# Reshaping a minibinder against glutathionyl-hydroquinone reductase YqjG

The surface this binder covered on YqjG, a glutathionyl-hydroquinone reductase from Alphaproteobacteria, ran along a helix bearing aromatic and acidic side chains and into a neighbouring pocket bordered by loops. The binder had 63 residues, folded into two helices joined by a long loop.

Target sequence: MVYMPKILIGGALHERPVEADGTFRRMPSSYRHEISKSPDAMFPAAKGRYHLYLSKACPWCHGVELVISLKGLQETISITWMDPLSSQDGWVLKKNVAGEVAGAPQVDFLYQVYQYFAPDYTGPITVPLLIDRDRGQIVSTESAEMMRMFNSSFNGLGAMGPELYPDELVQEIDRITDMIQAPIREGVYRAGFASSQQAYCEAVFALFDALEQVEQVLTSRRFLAGEQITEVDLKFYPTLVRFDAVYVTHFKADYKRISDYPALTRYFDEISALPDVTSTIDMPQIREHYFRSHTHINPTGIIPIGPAHSLVGYSRQGGTV

Starting binder: MTDDEALAWMREKGPRLEERHARLRSGEADPLDPDLEPIEELLTPEERAEYDAFADAFLDEER

The two are predicted to dock like this:
């Protein structure tokens, strides 16, 4: 039997149930609070108050980290990193982190962090996880909402950098987000974890059709929503980082490489050239996570050597394997 | 479908995918047109319930 990711039910760690009708029990507890500029808010913006649990390997965490980097929030919001190698019990906190984070538990597993802050939690055990250290509470488990609130809520506290969700582009940002979310960002996972040939074929067709559409959009646009970088570019870039180095081989997303798309290649290179973008990429940790944690897909744990090209490989991160 | 039937289906539908992509590259089809036919027009109407639950469990862990 293939083991599925575990969950918490009423604060207790459980095997994920496989329902007879093929459905999984709905997850009722998604934390969706917001950090606000108002000092009277439940979660007011403040330097040094909020803490993130992130993984360098996770593409959704990578989007959150990109917003932190571009807005200059590295000293405002503290971070605990996951070990790239997942366990049978899920994400593992990285060892040898210098110093304690005040108000954070001394535990080894992410599920124990959830148990500490939300003792009755029922749901998946995910990164990113946003904590308010002052209240001892989970603020949010939703990466897209974290990106949005970090873009706006710290501007009065010395945040710098571009507006990532400008009013005049909201409709276009949201349209492009919908165009890439299911078929591309999620679609690589649907292809790689497919349990049947049909499921794989459907996911791969949708994935490469959406990539062709995005390629054509980018022949006439500098960025996805037009001439300026926005949050949708930061949602998409982590997929591009991982595509040729991981998804082609690991998820069998192999119809084309990103390097086969001239506009996508130009687009990736242009974002990579922005200050403090490539410093968010840890390709050795990314590759270790995918190739060694997904034992269903890669039971030998062998990490491939490629790709040889320049998108993300040997020369960009000072060595890999 | 069986895995052999899905492979045959994939071989049948692949040329239609390439025809669609050629229309996108030439400008005959517009990727931003809200009336662009969805890729699902190339898919069979078979259900996907088990596969979605399995893949979605791993997506849940990453999201």
């Amino acid at each position: 039997m293939v083991y599925m990711p575990k969950i918490l039910i009423g604060g207790a760690l459980h095997e994920r149930p496989v329902e007879a009708d093929g459905t999984f029990r709905r997850m009722p507890s998604s934390y969706r609070h917001e950090i606000s500029k108002s000092p009277d808010a439940m979660f007011p913006a403040a330097k040094g108050r909020y803490h993130l649990y992130l993984s360098k390997a996770c593409p959704w965490c990578h989007g959150v980290e990109l917003v932190i980097s571009l807005k200059g929030l590295q000293e405002t919001i503290s971070i605990t990193w996951m070990d790239p190698l997942s366990s049978q019990d899920g994400w593992v906190l990285k060892k040898n982190v210098a110093g304690e984070v005040a108000g954070a538990p001394q535990v080894d597993f992410l599920y124990q962090v959830y148990q500490y802050f939300a003792p009755d939690y029922t749901g998946p055990i995910t990164v990113p996880l946003l904590i308010d250290r002052d209240r001892g509470q989970i603020v949010s488990t939703e990466s897209a909402e974290m990106m949005r609130m970090f873009n706006s809520s710290f501007n009065g506290l010395g945040a710098m950098g571009p507006e990532l969700y400008p009013d005049e582009l909201v409709q276009e940002i949201d349209r492009i987000t919908d165009m890439i979310q299911a078929p591309i960002r999620e679609g690589v996972y649907r292809a790689g974890f497919a349990s049947s040939q049909q499921a794989y074929c459907e996911a791969v067709f949708a994935l490469f059709d959406a990539l062709e559409q995005v390629e054509q959009v980018l022949t006439s646009r500098r960025f996805l929503a037009g001439e300026q970088i926005t949050e949708v570019d930061l949602k998409f870039y982590p997929t591009l980082v991982r595509f040729d180095a991981v998804y082609v081989t690991h998820f069998k997303a192999d119809y084309k490489r990103i390097s086969d798309y001239p506009a996508l290649t130009r687009y990736f290179d242009e974002i990579s050239a922005l200050p403090d973008v490539t410093s968010t990429i840890d390709m050795p940790q990314i590759r270790e996570h995918y190739f060694r944690s997904h034992t269903h897909i890669n039971p030998t744990g062998i990490i491939p050597i490629g790709p040889a090209h320049s998108l993300v490989g040997y020369s960009r991160q000072g060595g890999t394997v | 479908m069986t895995d052999d039937e899905a492979l045959a289906w994939m071989r049948e539908k692949g040329p239609r995918l390439e025809e669609r992509h050629a229309r996108l590259r030439s400008g005959e089809a517009d990727p931003l047109d809200p009336d662009l036919e969805p890729i699902e027009e190339l898919l069979t109407p078979e259900e996907r319930a088990e596969y979605d639950a399995f893949a979605d469990a791993f997506l849940d862990e990453e999201r």

All structures and binding outcomes here were predicted by computer, not measured. Each step made replacements in the baseline, the best binder up to that point.

## Step 1: Leu42 to Ile and Asp52 to Tyr

With Leu42 changed to Ile and Asp52 to Tyr, predicted affinity increased. Neither original residue had held a steady contact. Ile42, in the binder's loop, lay against target Gln198 and Glu202. Tyr52, on the second helix, packed against target Arg190, Ala199 and Ala203 and hydrogen-bonded to the alanines' backbone. Small alanines leave room for a ring, which may explain the fit, though the replacements were not tested separately. Both entered the baseline.

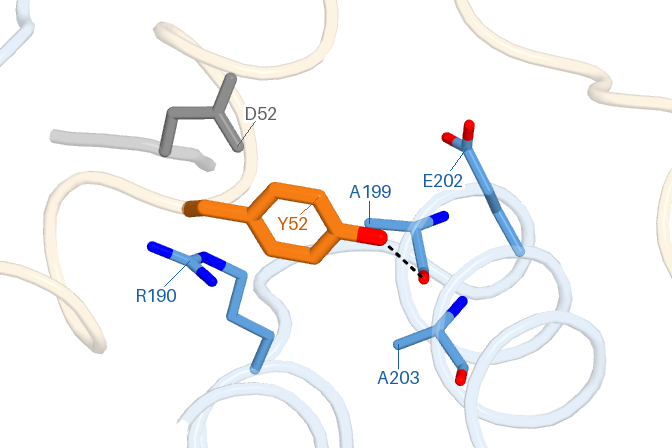
Asp52 to Tyr near target Arg190, Ala199, Glu202 and Ala203, with the old side chain gray, the new one orange and the target's residues blue. These views use one predicted model apiece and draw its polar contacts as dashes; the description keeps to bonds found in a majority of the models.

## Step 2: Glu41 to Gly

Changing Glu41 to Gly was expected to enhance affinity. This loop glutamate had sat close to target Glu202, whereas glycine hardly reached it, so relief of charge repulsion was the likely cause. The backbone of binder Ile42 also switched its hydrogen bond from target Gln198 to Glu202. Gly41 was carried forward.

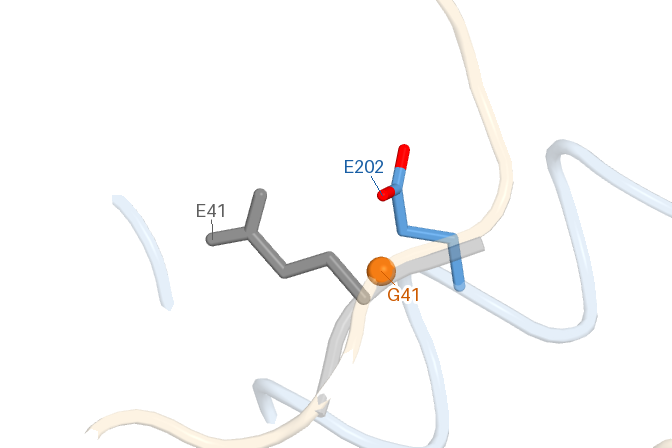
Glu41 to Gly beside target Glu202.

## Step 3: Leu17 to Met and Ile39 to Leu

Replacing Leu17 with Met and Ile39 with Leu left predicted binding essentially unchanged. On the first helix, Met17 kept the leucine's contacts with target Phe205 and Asp209 and added Tyr255. In the loop, Leu39 retained target Asp209 but let go of Phe205 and Ala206. Neither replacement was adopted.

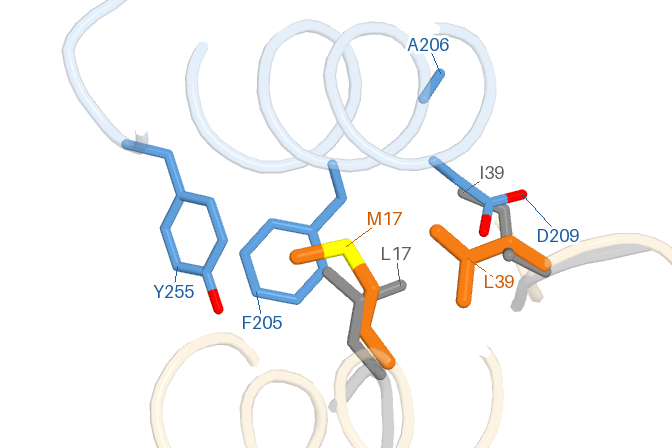
Leu17 to Met and Ile39 to Leu, with target Phe205, Ala206, Asp209 and Tyr255.

## Step 4: Lys13 to Gln

Lys13 to Gln made no appreciable difference to predicted affinity. Both side chains rested on target Phe205 from the first helix, suggesting that this contact did not need the charge. The baseline stood.

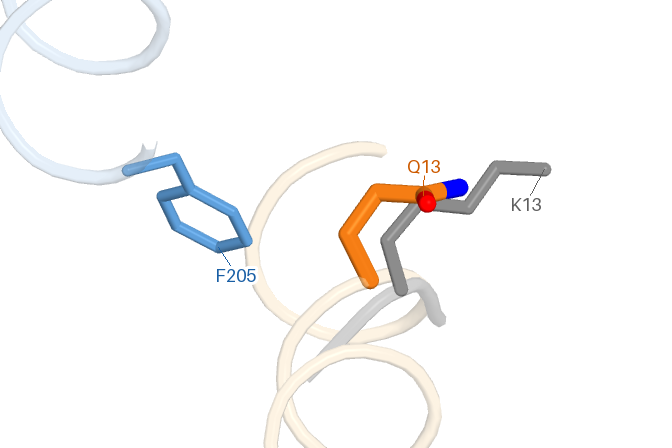
Lys13 to Gln against target Phe205.

## Step 5: Leu17 to Met

With Leu17 to Met alone, predicted binding stayed about the same. The flexible methionine remained on target Phe205 and traded Asp209 for Tyr255, apparently an even exchange. The baseline kept leucine.

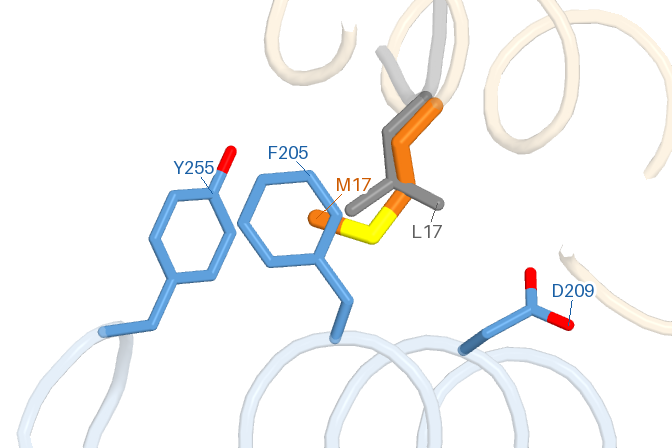
Leu17 to Met among target Phe205, Asp209 and Tyr255.

## Step 6: Leu32 to Phe, Arg48 to Gln, Leu59 to Ile and Glu62 to Arg

The variant combining Leu32 to Phe, Arg48 to Gln, Leu59 to Ile and Glu62 to Arg was expected to be a weaker binder. Phe32 touched more of the target but lost the loop's backbone hydrogen bond to target Arg175. Gln48 made only a hydrogen bond to target Glu202, where arginine had formed a salt bridge.

Near the binder's C-terminus, Ile59 no longer reached target Trp60, and Arg62 kept the glutamate's side-chain partners but lost a backbone hydrogen bond to target Thr126. Any of these losses could have contributed, and the set was discarded.

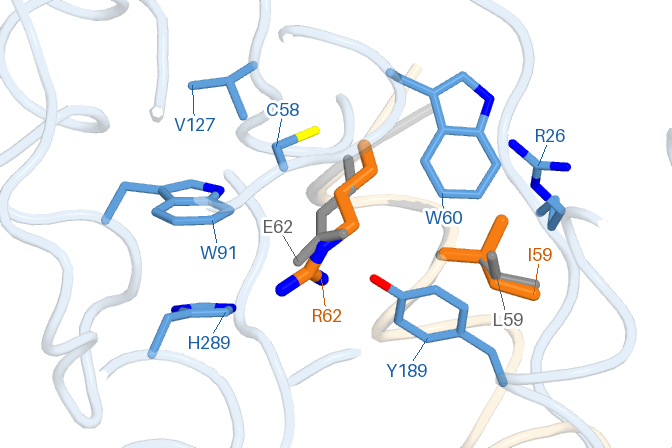
Glu62 to Arg and Leu59 to Ile, with target residues including Trp60, Trp91, Tyr189 and His289.

## Step 7: Leu7 to Met and Leu17 to Val

Predicted affinity held roughly level when Leu7 became Met and Leu17 became Val. Met7 lay on target Gln197 as leucine had. The shorter Val17 lost steady contact with target Phe205 and Asp209, which suggested that position 17 contributed little. Neither was retained.

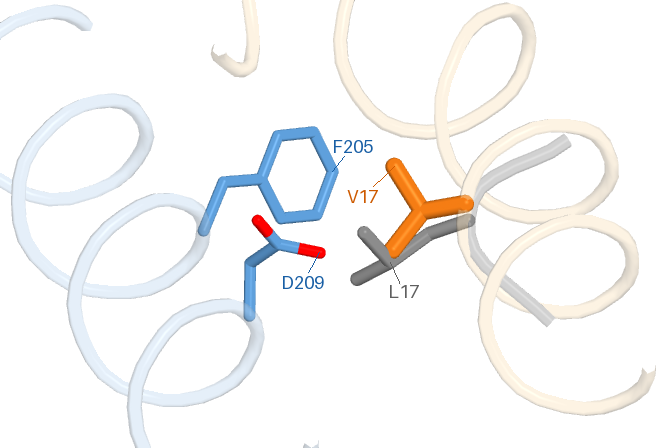
Leu17 to Val opposite target Phe205 and Asp209.

## Step 8: Leu24 to Met, Tyr52 to Ile, Asp60 to Ser and Glu61 to Ala

Together, Leu24 to Met, Tyr52 to Ile, Asp60 to Ser and Glu61 to Ala were expected to reduce affinity sharply. Met24 settled against target Gln213, which leucine had only grazed. Ile52 kept target Arg190 but lost Ala199 and Ala203. Ser60 gave up the salt bridge to target Arg16, and Ala61 lost backbone hydrogen bonds to target Thr126 and Val127. The second helix thus seemed loosened in several places, with no single cause separable. The baseline was kept.

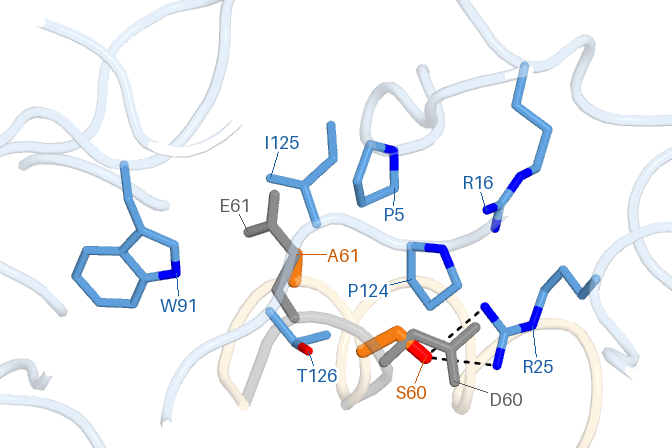
Glu61 to Ala and Asp60 to Ser, with target residues including Pro5, Arg16, Trp91 and Thr126.

## Step 9: Arg20 to Lys

After Arg20 to Lys, predicted binding was effectively unchanged. Lysine preserved the first helix's salt bridge to target Asp209, so either positive side chain appeared to serve. Arginine stayed.

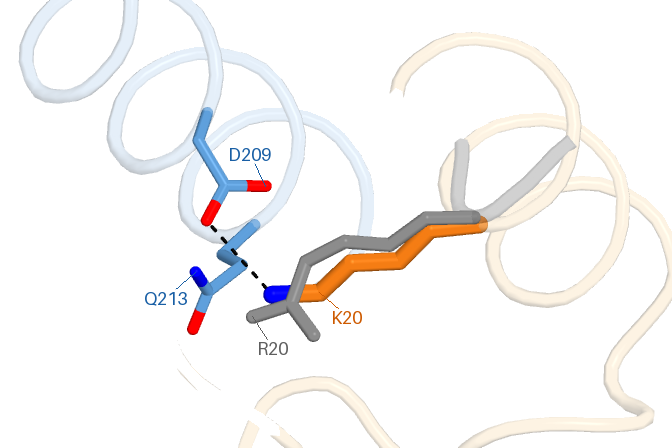
Arg20 to Lys near target Asp209 and Gln213.

## Step 10: His21 to Leu and Ala55 to Leu

With His21 and Ala55 both replaced by Leu, predicted affinity decreased steeply. His21 had hydrogen-bonded to target Asp209 and packed against Glu212, while Ala55 had sat against target Arg190. The variant could not be placed reliably on the target, so its contacts were unknown. Leucine cannot supply histidine's hydrogen bond and might have crowded position 55, but both explanations remained conjecture. The pair was dropped.

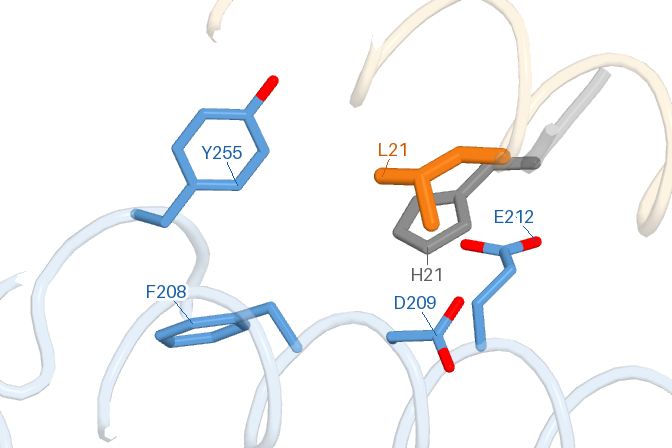
His21 to Leu, with target Phe208, Asp209, Glu212 and Tyr255.

## Step 11: Ala6 to Arg and Pro31 to Met

Ala6 to Arg with Pro31 to Met gave what was expected to be a much weaker binder. Arg6 kept target Gln198 but lost Gln197, and Met31 kept target Gln213 but lost Val217. The first helix shifted too, with binder Met10 leaving target Phe205. Added bulk at position 6 or the loss of proline's rigidity in the loop could have disturbed the pose. Neither replacement was kept.

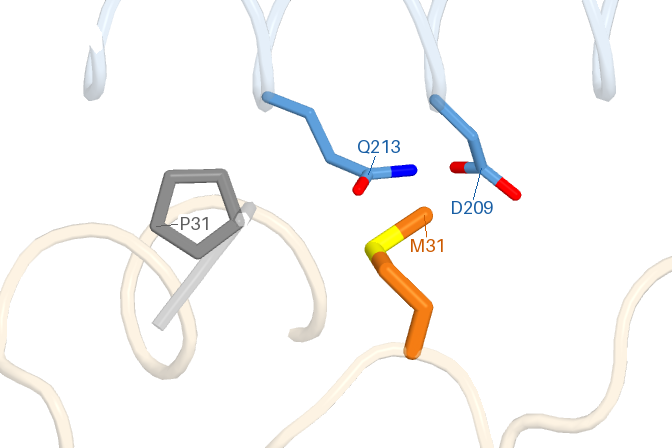
Pro31 to Met near target Asp209 and Gln213, with the old binder laid onto the new pose.

## Step 12: Arg25 to Ser and Tyr52 to Ile

When Arg25 became Ser and Tyr52 became Ile, predicted binding was greatly reduced. Ser25, on the first helix, was too short and uncharged to keep the salt bridge to target Glu212. Ile52 again lost target Ala199 and Ala203, and neighbouring binder Tyr51 lost its backbone hydrogen bonds to target Ser195, as it had in step 8. The recurrence pointed to Tyr52 as an anchor, although Ile52 was never tested alone. The baseline remained.

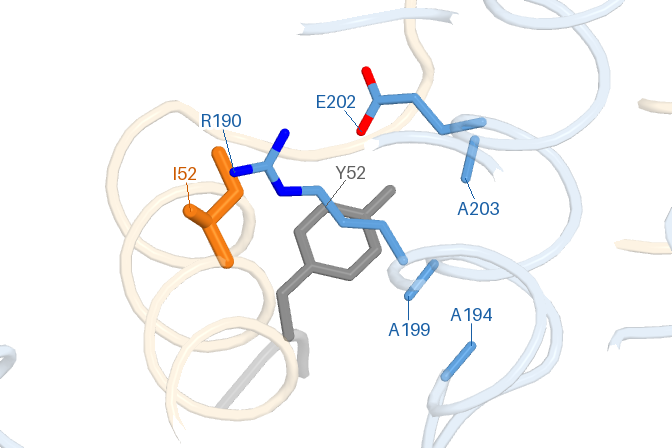
Tyr52 to Ile, with target Arg190, Ala194, Ala199, Glu202 and Ala203.

## Step 13: Lys13 to Gln, Leu17 to Met, Gly41 to Arg and Phe54 to Val

With Lys13 to Gln, Leu17 to Met, Gly41 to Arg and Phe54 to Val, predicted binding was improved. Gln13 and Met17 repeated their contacts from steps 4 and 5, where each had been neutral. Arg41 packed against target Glu202, bringing opposite charges together, though without a salt bridge. On the second helix, Val54 kept target Val2, Met4 and Phe193 while releasing His296. Positions 41 and 54 were the likelier sources of the gain, but neither replacement was isolated. All four joined the baseline.

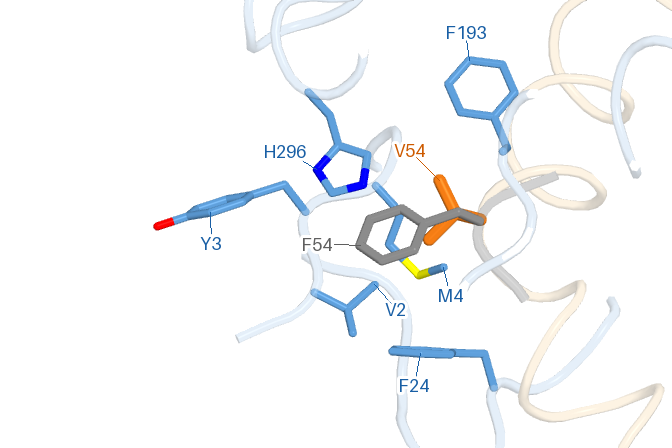
Phe54 to Val, with target residues including Val2, Met4, Phe193 and His296.

## Step 14: Ile39 to Leu

Ile39 to Leu left predicted affinity about where it was. The loop residue stayed on target Asp209 and exchanged Ala206 for Phe205, so either isomer seemed to fit. Isoleucine was retained.

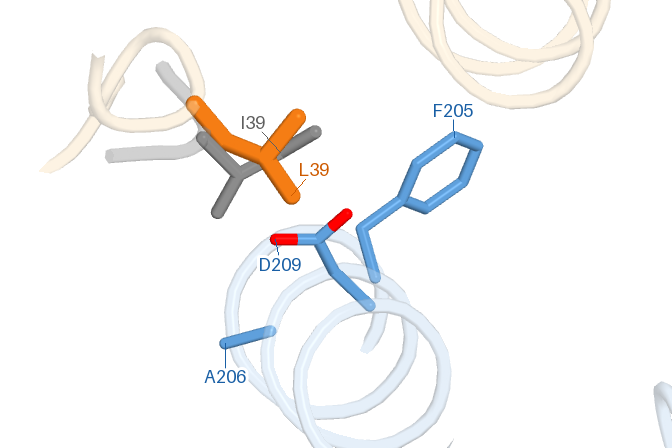
Ile39 to Leu beside target Phe205, Ala206 and Asp209.

## The final binder and what the target wants

The best design came from step 13 and carried Gln13, Met17, Arg41, Ile42, Tyr52 and Val54. It was expected to be a much stronger binder than the start, and its interface was modelled with confidence.

Final binder: MTDDEALAWMREQGPRMEERHARLRSGEADPLDPDLEPIERILTPEERAEYYAVADAFLDEER

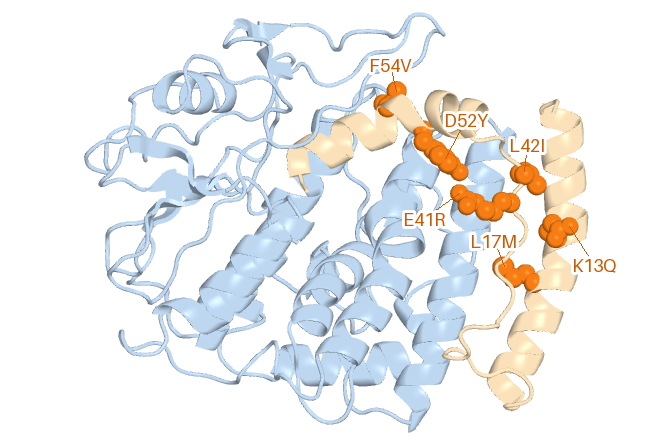
The final complex, with the target pale blue, the binder pale orange and side chains differing from the start as orange spheres.

The predictions favored tyrosine at binder position 52, lying over target Ala199 and Ala203, and glycine or arginine rather than glutamate at 41, facing target Glu202. The best design met the target's acidic helix with positive side chains at binder 20, 25 and 48 and a hydrogen-bonding His21. Its Leu59 packed on target Trp60, and its Asp60 paired with target Arg16. Binder positions 7, 13, 17 and 39 tolerated the modest changes tried, and valine sufficed at 54.

On the evidence of combined replacements only, the predictions argued against removing the binder's tyrosine ring at 52, its salt bridges, His21, Pro31 or its acidic residues at 60 to 62, and against enlarging its Ala6 or Ala55.